Design review of a minibinder against bacterial acyl carrier protein

Target, acyl carrier protein: MSDQIETMINEVFIESFEIEENELVPEANIFEDLGLDSLDVVDLVVALQKKFKVEIRTDERIKEIRTLKDLSHFIKELQSDGVGGKASESISESAG

Starting minibinder, 89 residues: PNYPNLSEEEAEELARFLYNLAKKYRERIKKSKDEEKKRKFERRYRKFRAIMEGEIGEEEKREKLRVFKFFAAATIEELLEIIEKELNQ

Modelled complex:
Amino acid sequence: MSDQIETMINEVFIESFEIEENELVPEANIFEDLGLDSLDVVDLVVALQKKFKVEIRTDERIKEIRTLKDLSHFIKELQSDGVGGKASESISESAG
Amino acid sequence: PNYPNLSEEEAEELARFLYNLAKKYRERIKKSKDEEKKRKFERRYRKFRAIMEGEIGEEEKREKLRVFKFFAAATIEELLEIIEKELNQ
């Protein structure tokens, strides 16, 4: 698995929101445990999009993210599927 | 109902509305005894002010508004909850 993605996410929380590294456990709730509100999440999403070169804003799943584990999983899926990337563009499906 | 298809212009109009609403209640919230609520409200006010009063660049403003569209309902509910609790307390 990619500890690199979790490390990069933690850096954003530490640098942009001054959260201590020991608070950044996988089960930490971004809102209740880390104290972010929805406007803080907007800033977080903008920072993550720049850091990972992905587009998050168009995915409804972002509204359901609650913990750092959820966030890490979501980012890994976005990078694995090539969403927002230019590594290989393939039109895989057409809706019938 | 949600706001699923806000245009960028509509998102900006909504952000401006929320800024003016926060500005209206700012002095009352400052008198609250709940220090954590005051800090959270002030952070929201400053973020709206930065967007609406040109404290950030236009490119950063556009990026934030594009993301804000997806969280606008949550932002509205959070701000209104703070204001309602203050008015009812």

The site centered on a helical stretch of the target, where L39, V41, V42, V45 and V46 formed a hydrophobic patch together with I62. Target S38 and the acidic D37, D40 and D43 bordered it on one side, and R57, T58, E60 and K63 on another. The starting binder laid V67, F68, F71 and T75 of its third helix across the patch, while its R43, R44, K47 and K64 paired with the aspartates.

All structures and binding effects described here were predicted by computation, and none was measured. Each round tested a mutation in the working design, meaning the best design up to that point.

Round 1 tested E63H in the binder's third helix, and with it predicted binding weakened. The glutamate had only grazed target V46. Histidine packed against that valine, but binder V67 lost its own contact with it. Trading an aliphatic partner for a more polar ring may have served V46 poorly. E63 was retained.

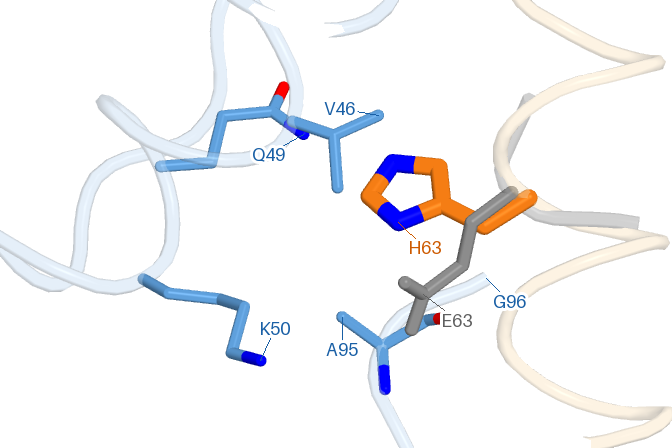
E63H is shown with the old side chain in gray, the new one in orange, and target V46, Q49 and K50 in blue. In every panel, a dashed line is a polar contact in that particular model; the discussion ignores those that don't recur across predictions.

Engineered into the working design in round 2, F71H loosened modelled binding. The phenylalanine had reached from the third helix to target V41, V42, V45 and I62, whereas histidine kept only V42. Binder F68 also lost target L39, and new contacts with target V46 and R57 did not compensate. The smaller, polar ring was probably a poor match for so hydrophobic a surface, and F71 stayed.

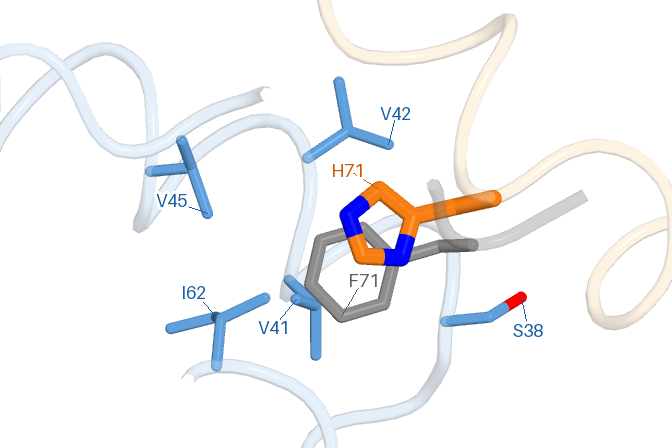
F71H is shown with target S38, V41, V42, V45 and I62.

Round 3 introduced T75R, which was predicted to bind far worse than the working design. The threonine, on the third helix, had hydrogen-bonded to target S38 and rested against L39. The arginine variant could not be placed reliably on the target, so there were no new contacts to inspect. A long, charged side chain may not have fitted where the helices approached closely. The mutation was dropped.

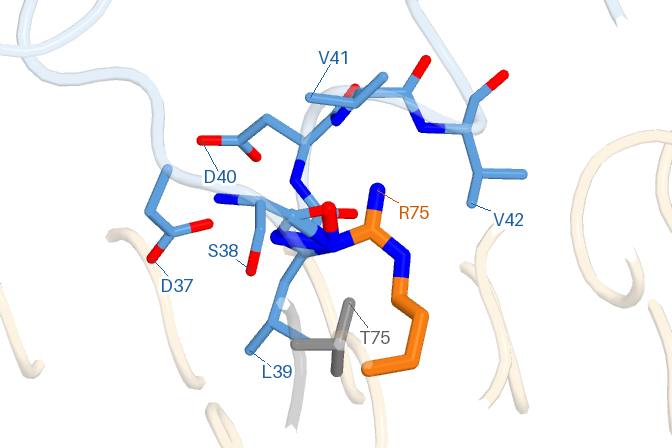
T75R is shown with target residues D37 through V42.

The round 4 variant, F70D, had lower predicted affinity than the working design. This third-helix position exchanged packing against target T58 for a salt bridge to R57. Binder R66 and V67 also gained contact with R57, while binder F68 lost target L39. An exposed ion pair competes with water, and here it apparently could not replace nonpolar packing. The aspartate was not kept.

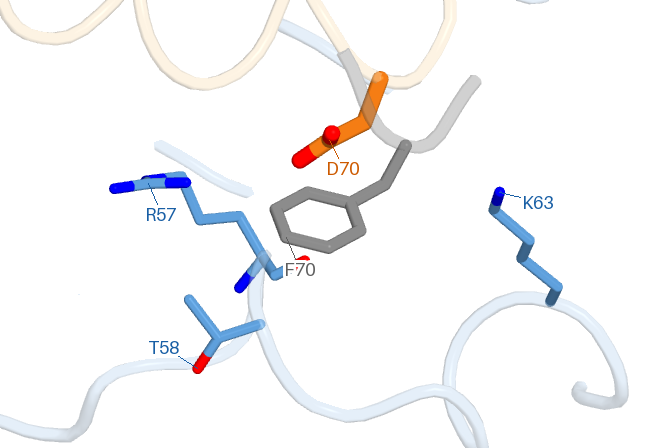
F70D is shown with target R57, T58 and K63.

Applied to the working design in round 5, F48V was computed to be neutral for binding. The second-helix phenylalanine had touched target L39, and the shorter valine made no lasting contact. Elsewhere, binder T75 traded its hydrogen bonds to target S38 for packing, binder E78 stopped packing there, and binder R66 and V67 met target R57. Either these shifts balanced or the ring had contributed little. The working design was unchanged.

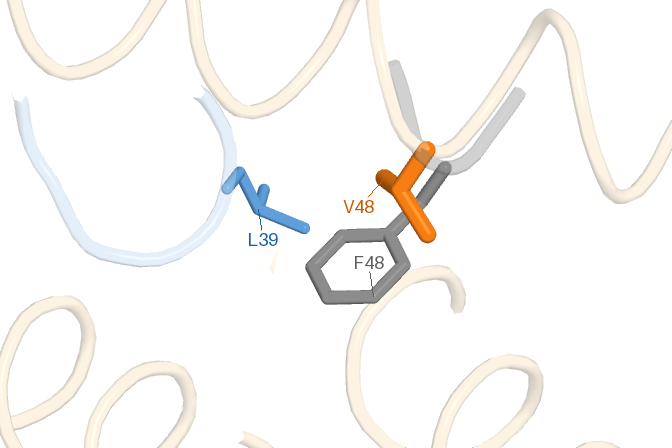
F48V is shown with target L39.

With F48I in round 6, predicted binding held steady. Isoleucine also gave up the contact with target L39, and binder V67 slipped off target V46. Taken with the valine result, this suggested that an aromatic ring at binder position 48 was dispensable, perhaps because other binder residues also covered L39. As nothing was gained, F48 remained.

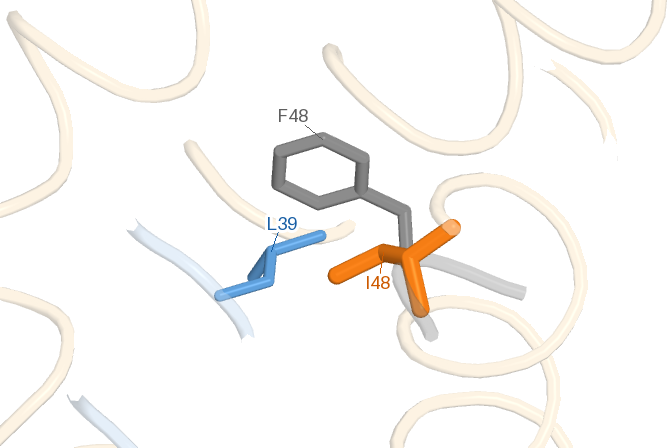
F48I is shown with target L39.

Round 7 engineered R44Y into the binder's second helix, which loosened predicted binding. The arginine had both packed against target D37 and formed a salt bridge with it. Tyrosine kept the packing and added target L39, but offered no charge to the aspartate. The ion pair seemed to be worth more than the extra surface, so R44 was kept.

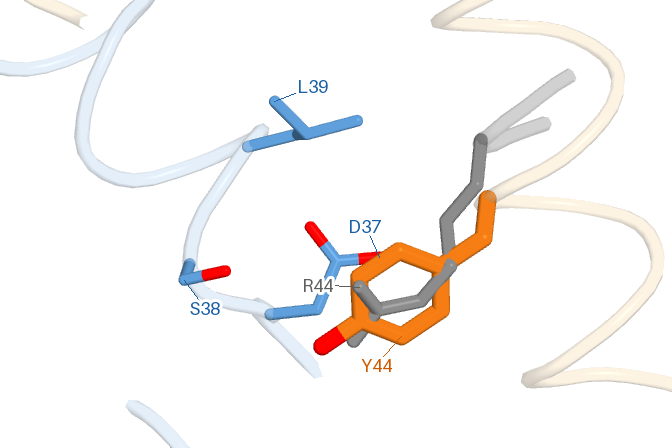
R44Y is shown with target D37, S38 and L39.

Relative to the working design, F70L in round 8 was expected to bind better. Where phenylalanine had leaned on target T58, leucine lay against target R57 and K63. Binder E63 gained a salt bridge to R57, and binder R66 packed against that arginine too, despite their like charges. Leucine may have suited the aliphatic stems of the basic target side chains while letting its neighbors settle around R57. F70L was carried forward.

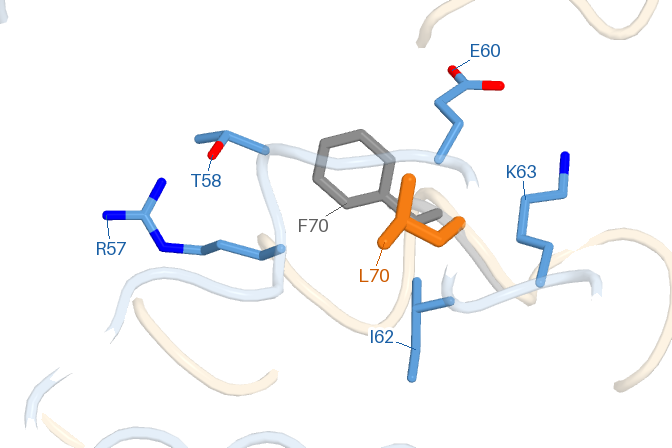
F70L is shown with target R57, T58, E60, I62 and K63.

In round 9, the T75I variant showed higher computed affinity than the working design. Threonine's hydrogen bonds to target S38 gave way to isoleucine packing against S38 and L39. Both side chains are beta-branched, so isoleucine plausibly added nonpolar surface within a similar shape, without the length and charge of the arginine tried earlier. The working design became F70L/T75I.

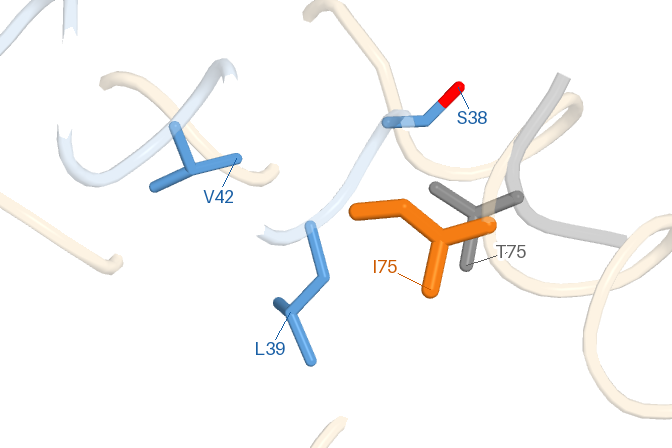
T75I is shown with target S38, L39 and V42.

Applied in round 10, P4E favored binding in the model. The proline, in a loop near the binder's N terminus, had made no stable contact with the target. Glutamate formed a salt bridge with target K63, although it also came near the like-charged target E60. The attraction presumably outweighed the repulsion and extended the interface at its rim. The working design became P4E/F70L/T75I.

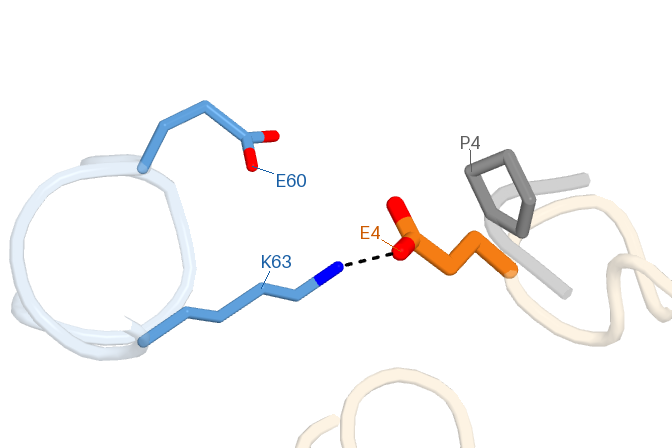
P4E is shown with target E60 and K63.

With S7T in round 11, modelled binding stayed about the same. Neither serine nor threonine at this binder loop position engaged the target consistently, so the added methyl group probably had nothing to act on. The mutation was not adopted.

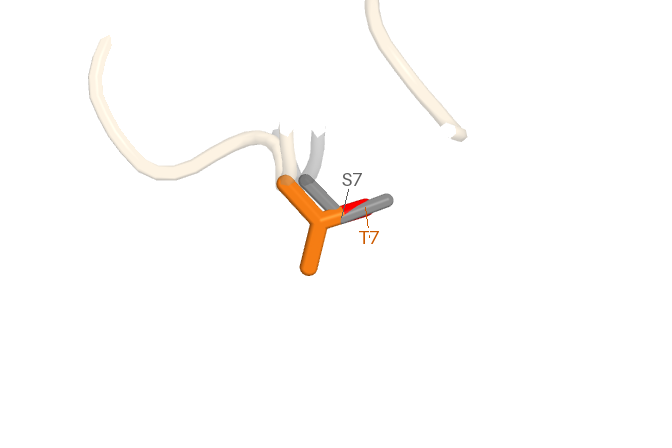
S7T is shown with no target residue near enough to be drawn.

Built into the binder's first helix in round 12, A22L preserved predicted binding. Neither the alanine nor the larger leucine held any contact with the target. Binder R43 lost a hydrogen bond to the backbone of target G35, at no apparent cost. A22 was left in place.

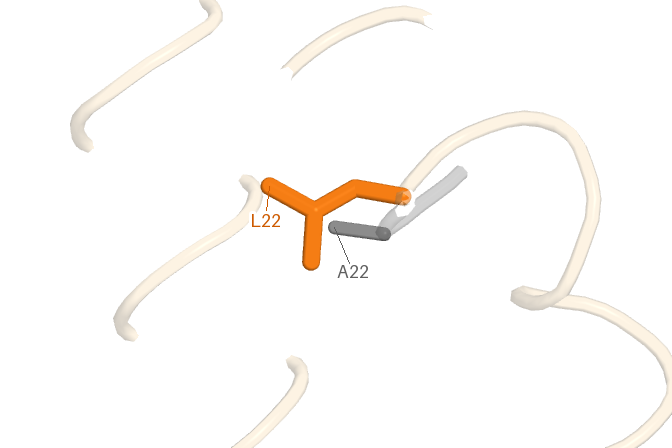
A22L is shown with no target residue near enough to be drawn.

Round 13 tested V67Q, which was expected to bind far worse than the working design. From the third helix, valine had packed against target V42, V45, V46 and R57. Glutamine kept V42 and V45 but lost the others, and a new contact between binder K64 and target V42 did not make up for it. Placing an amide among valines, whose side chains offer no hydrogen bonds, likely carried a heavy desolvation cost. V67 was retained.

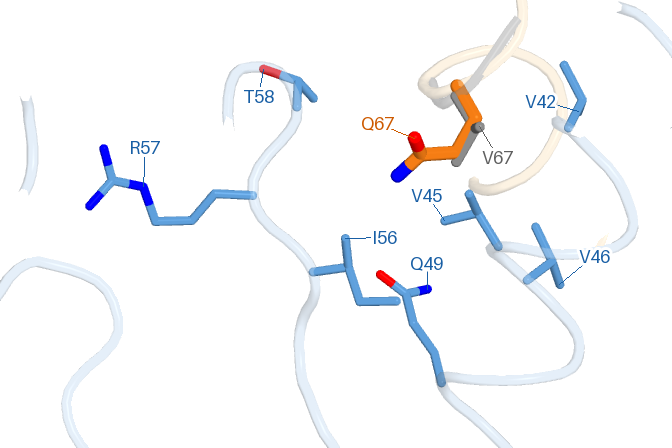
V67Q is shown with target V42, V45, V46, Q49, I56, R57 and T58.

The R44M variant of round 14 had lower modelled affinity than the working design. Methionine lost the salt bridge to target D37 and only brushed D37 and L39. Binder F71 picked up target V45, while binder E78 drew away from target D37 and stopped packing against S38. Both an aromatic and a flexible neutral replacement had now fallen short, which pointed to the positive charge as the useful feature. R44 stayed.

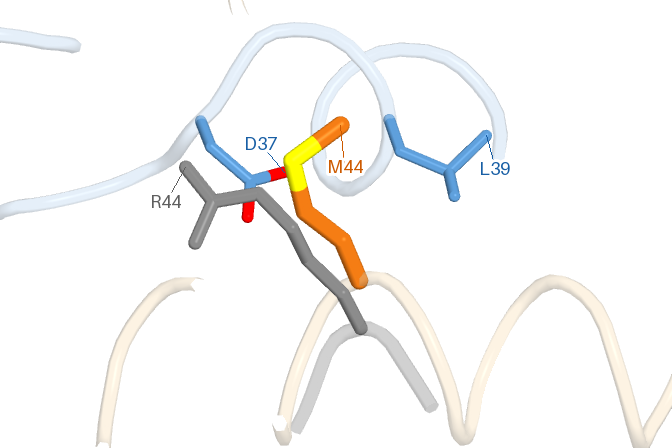
R44M is shown with target D37 and L39.

Applied to the working design in round 15, F68V was predicted to disfavor binding. By then this third-helix phenylalanine only skimmed target V42, and valine packed against it more fully, so the local contact did not explain the result. Elsewhere, binder R43 lost its hydrogen bond to target G35, binder E63 its salt bridge to target R57, and binder K64 its packing against target V46. The ring may have helped to position the binder's helices, and it was kept.

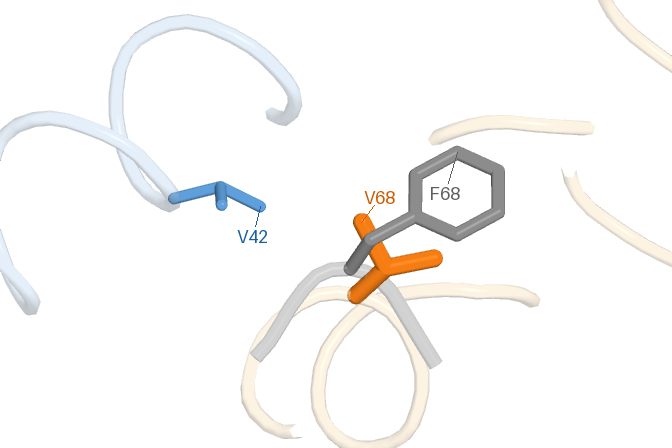
F68V is shown with target V42.

With I75W in round 16, predicted binding weakened sharply. Isoleucine had fitted against target S38 and L39, but the tryptophan variant yielded no trustworthy bound arrangement. Hydrophobicity alone was apparently insufficient, and the indole was probably too bulky for the space. The mutation was discarded.

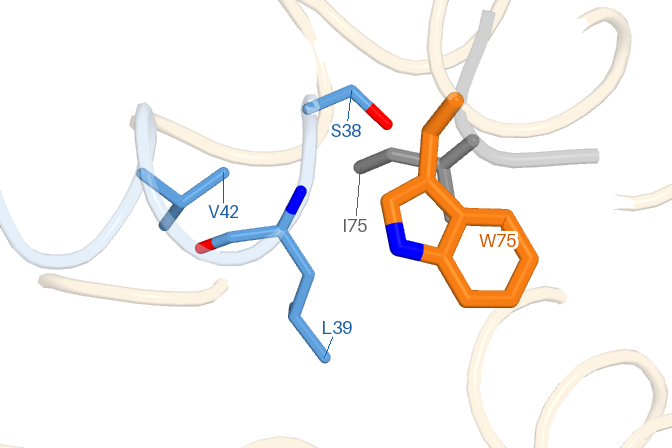
I75W is shown with target S38, L39 and V42.

Engineered into the working design in round 17, I75D greatly loosened computed binding. How this variant would sit on the target was uncertain, so nothing could be compared with isoleucine's packing against target S38 and L39. Aspartate is small, which made charge a likelier cause than bulk, since a carboxylate here would face a leucine in an already acidic stretch of the target. I75 was retained.

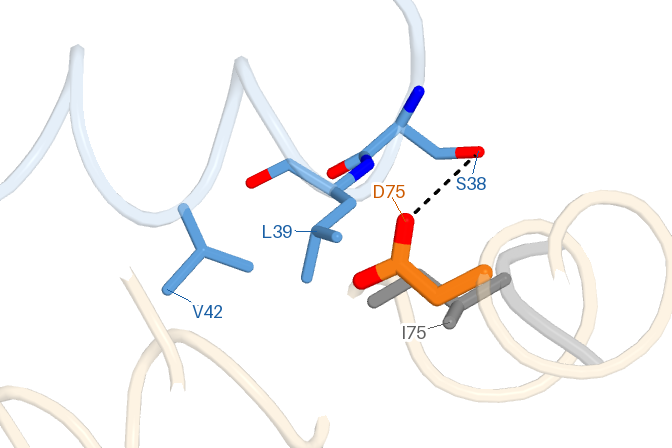
I75D is shown with target S38, L39 and V42.

The best design overall was P4E/F70L/T75I. It was predicted to bind far better than the starting design, and its interface was modelled with confidence.

Final sequence: PNYENLSEEEAEELARFLYNLAKKYRERIKKSKDEEKKRKFERRYRKFRAIMEGEIGEEEKREKLRVFKLFAAAIIEELLEIIEKELNQ

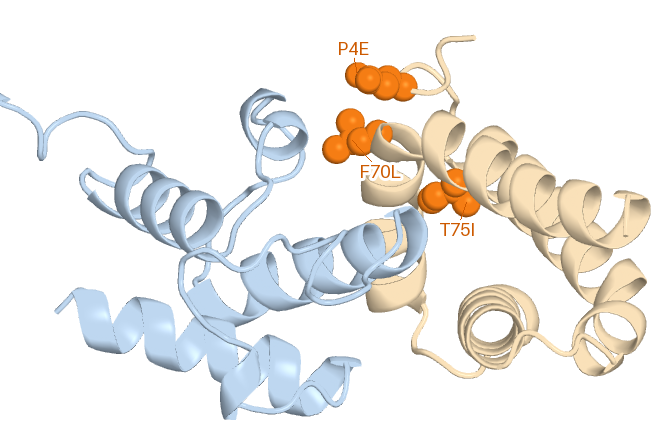
The whole final complex is shown with the target in pale blue, the binder in pale orange, and the P4E/F70L/T75I side chains as orange spheres.

Taken together, the predictions favored a binder that covered the target's hydrophobic patch with a closely fitted nonpolar helix face. Binder V67 and F71 carried the center, with valine against target V42, V45 and V46 and phenylalanine against target V41, V42 and I62. Medium-sized aliphatic side chains did best on the flanks, with leucine at binder position 70 beside target R57 and isoleucine at position 75 beside target S38 and L39. Phenylalanine was preferred over valine at binder position 68 despite little direct contact, whereas position 48 tolerated smaller hydrophobic residues, and the changes at positions 7 and 22 made little difference.

Around that center, the predictions favored complementary charge. Binder R44 paired with target D37, and binder E4 and E63 paired with target K63 and R57, respectively. Binder R43, K47 and K64 met target D40 or D43, and binder E78 hydrogen-bonded to target S38, though these positions were never varied. The changes to avoid, by these predictions, were polar side chains at binder positions 67 and 71, bulky or charged ones at 75, aspartate at 70, histidine at 63, and loss of the positive charge at 44.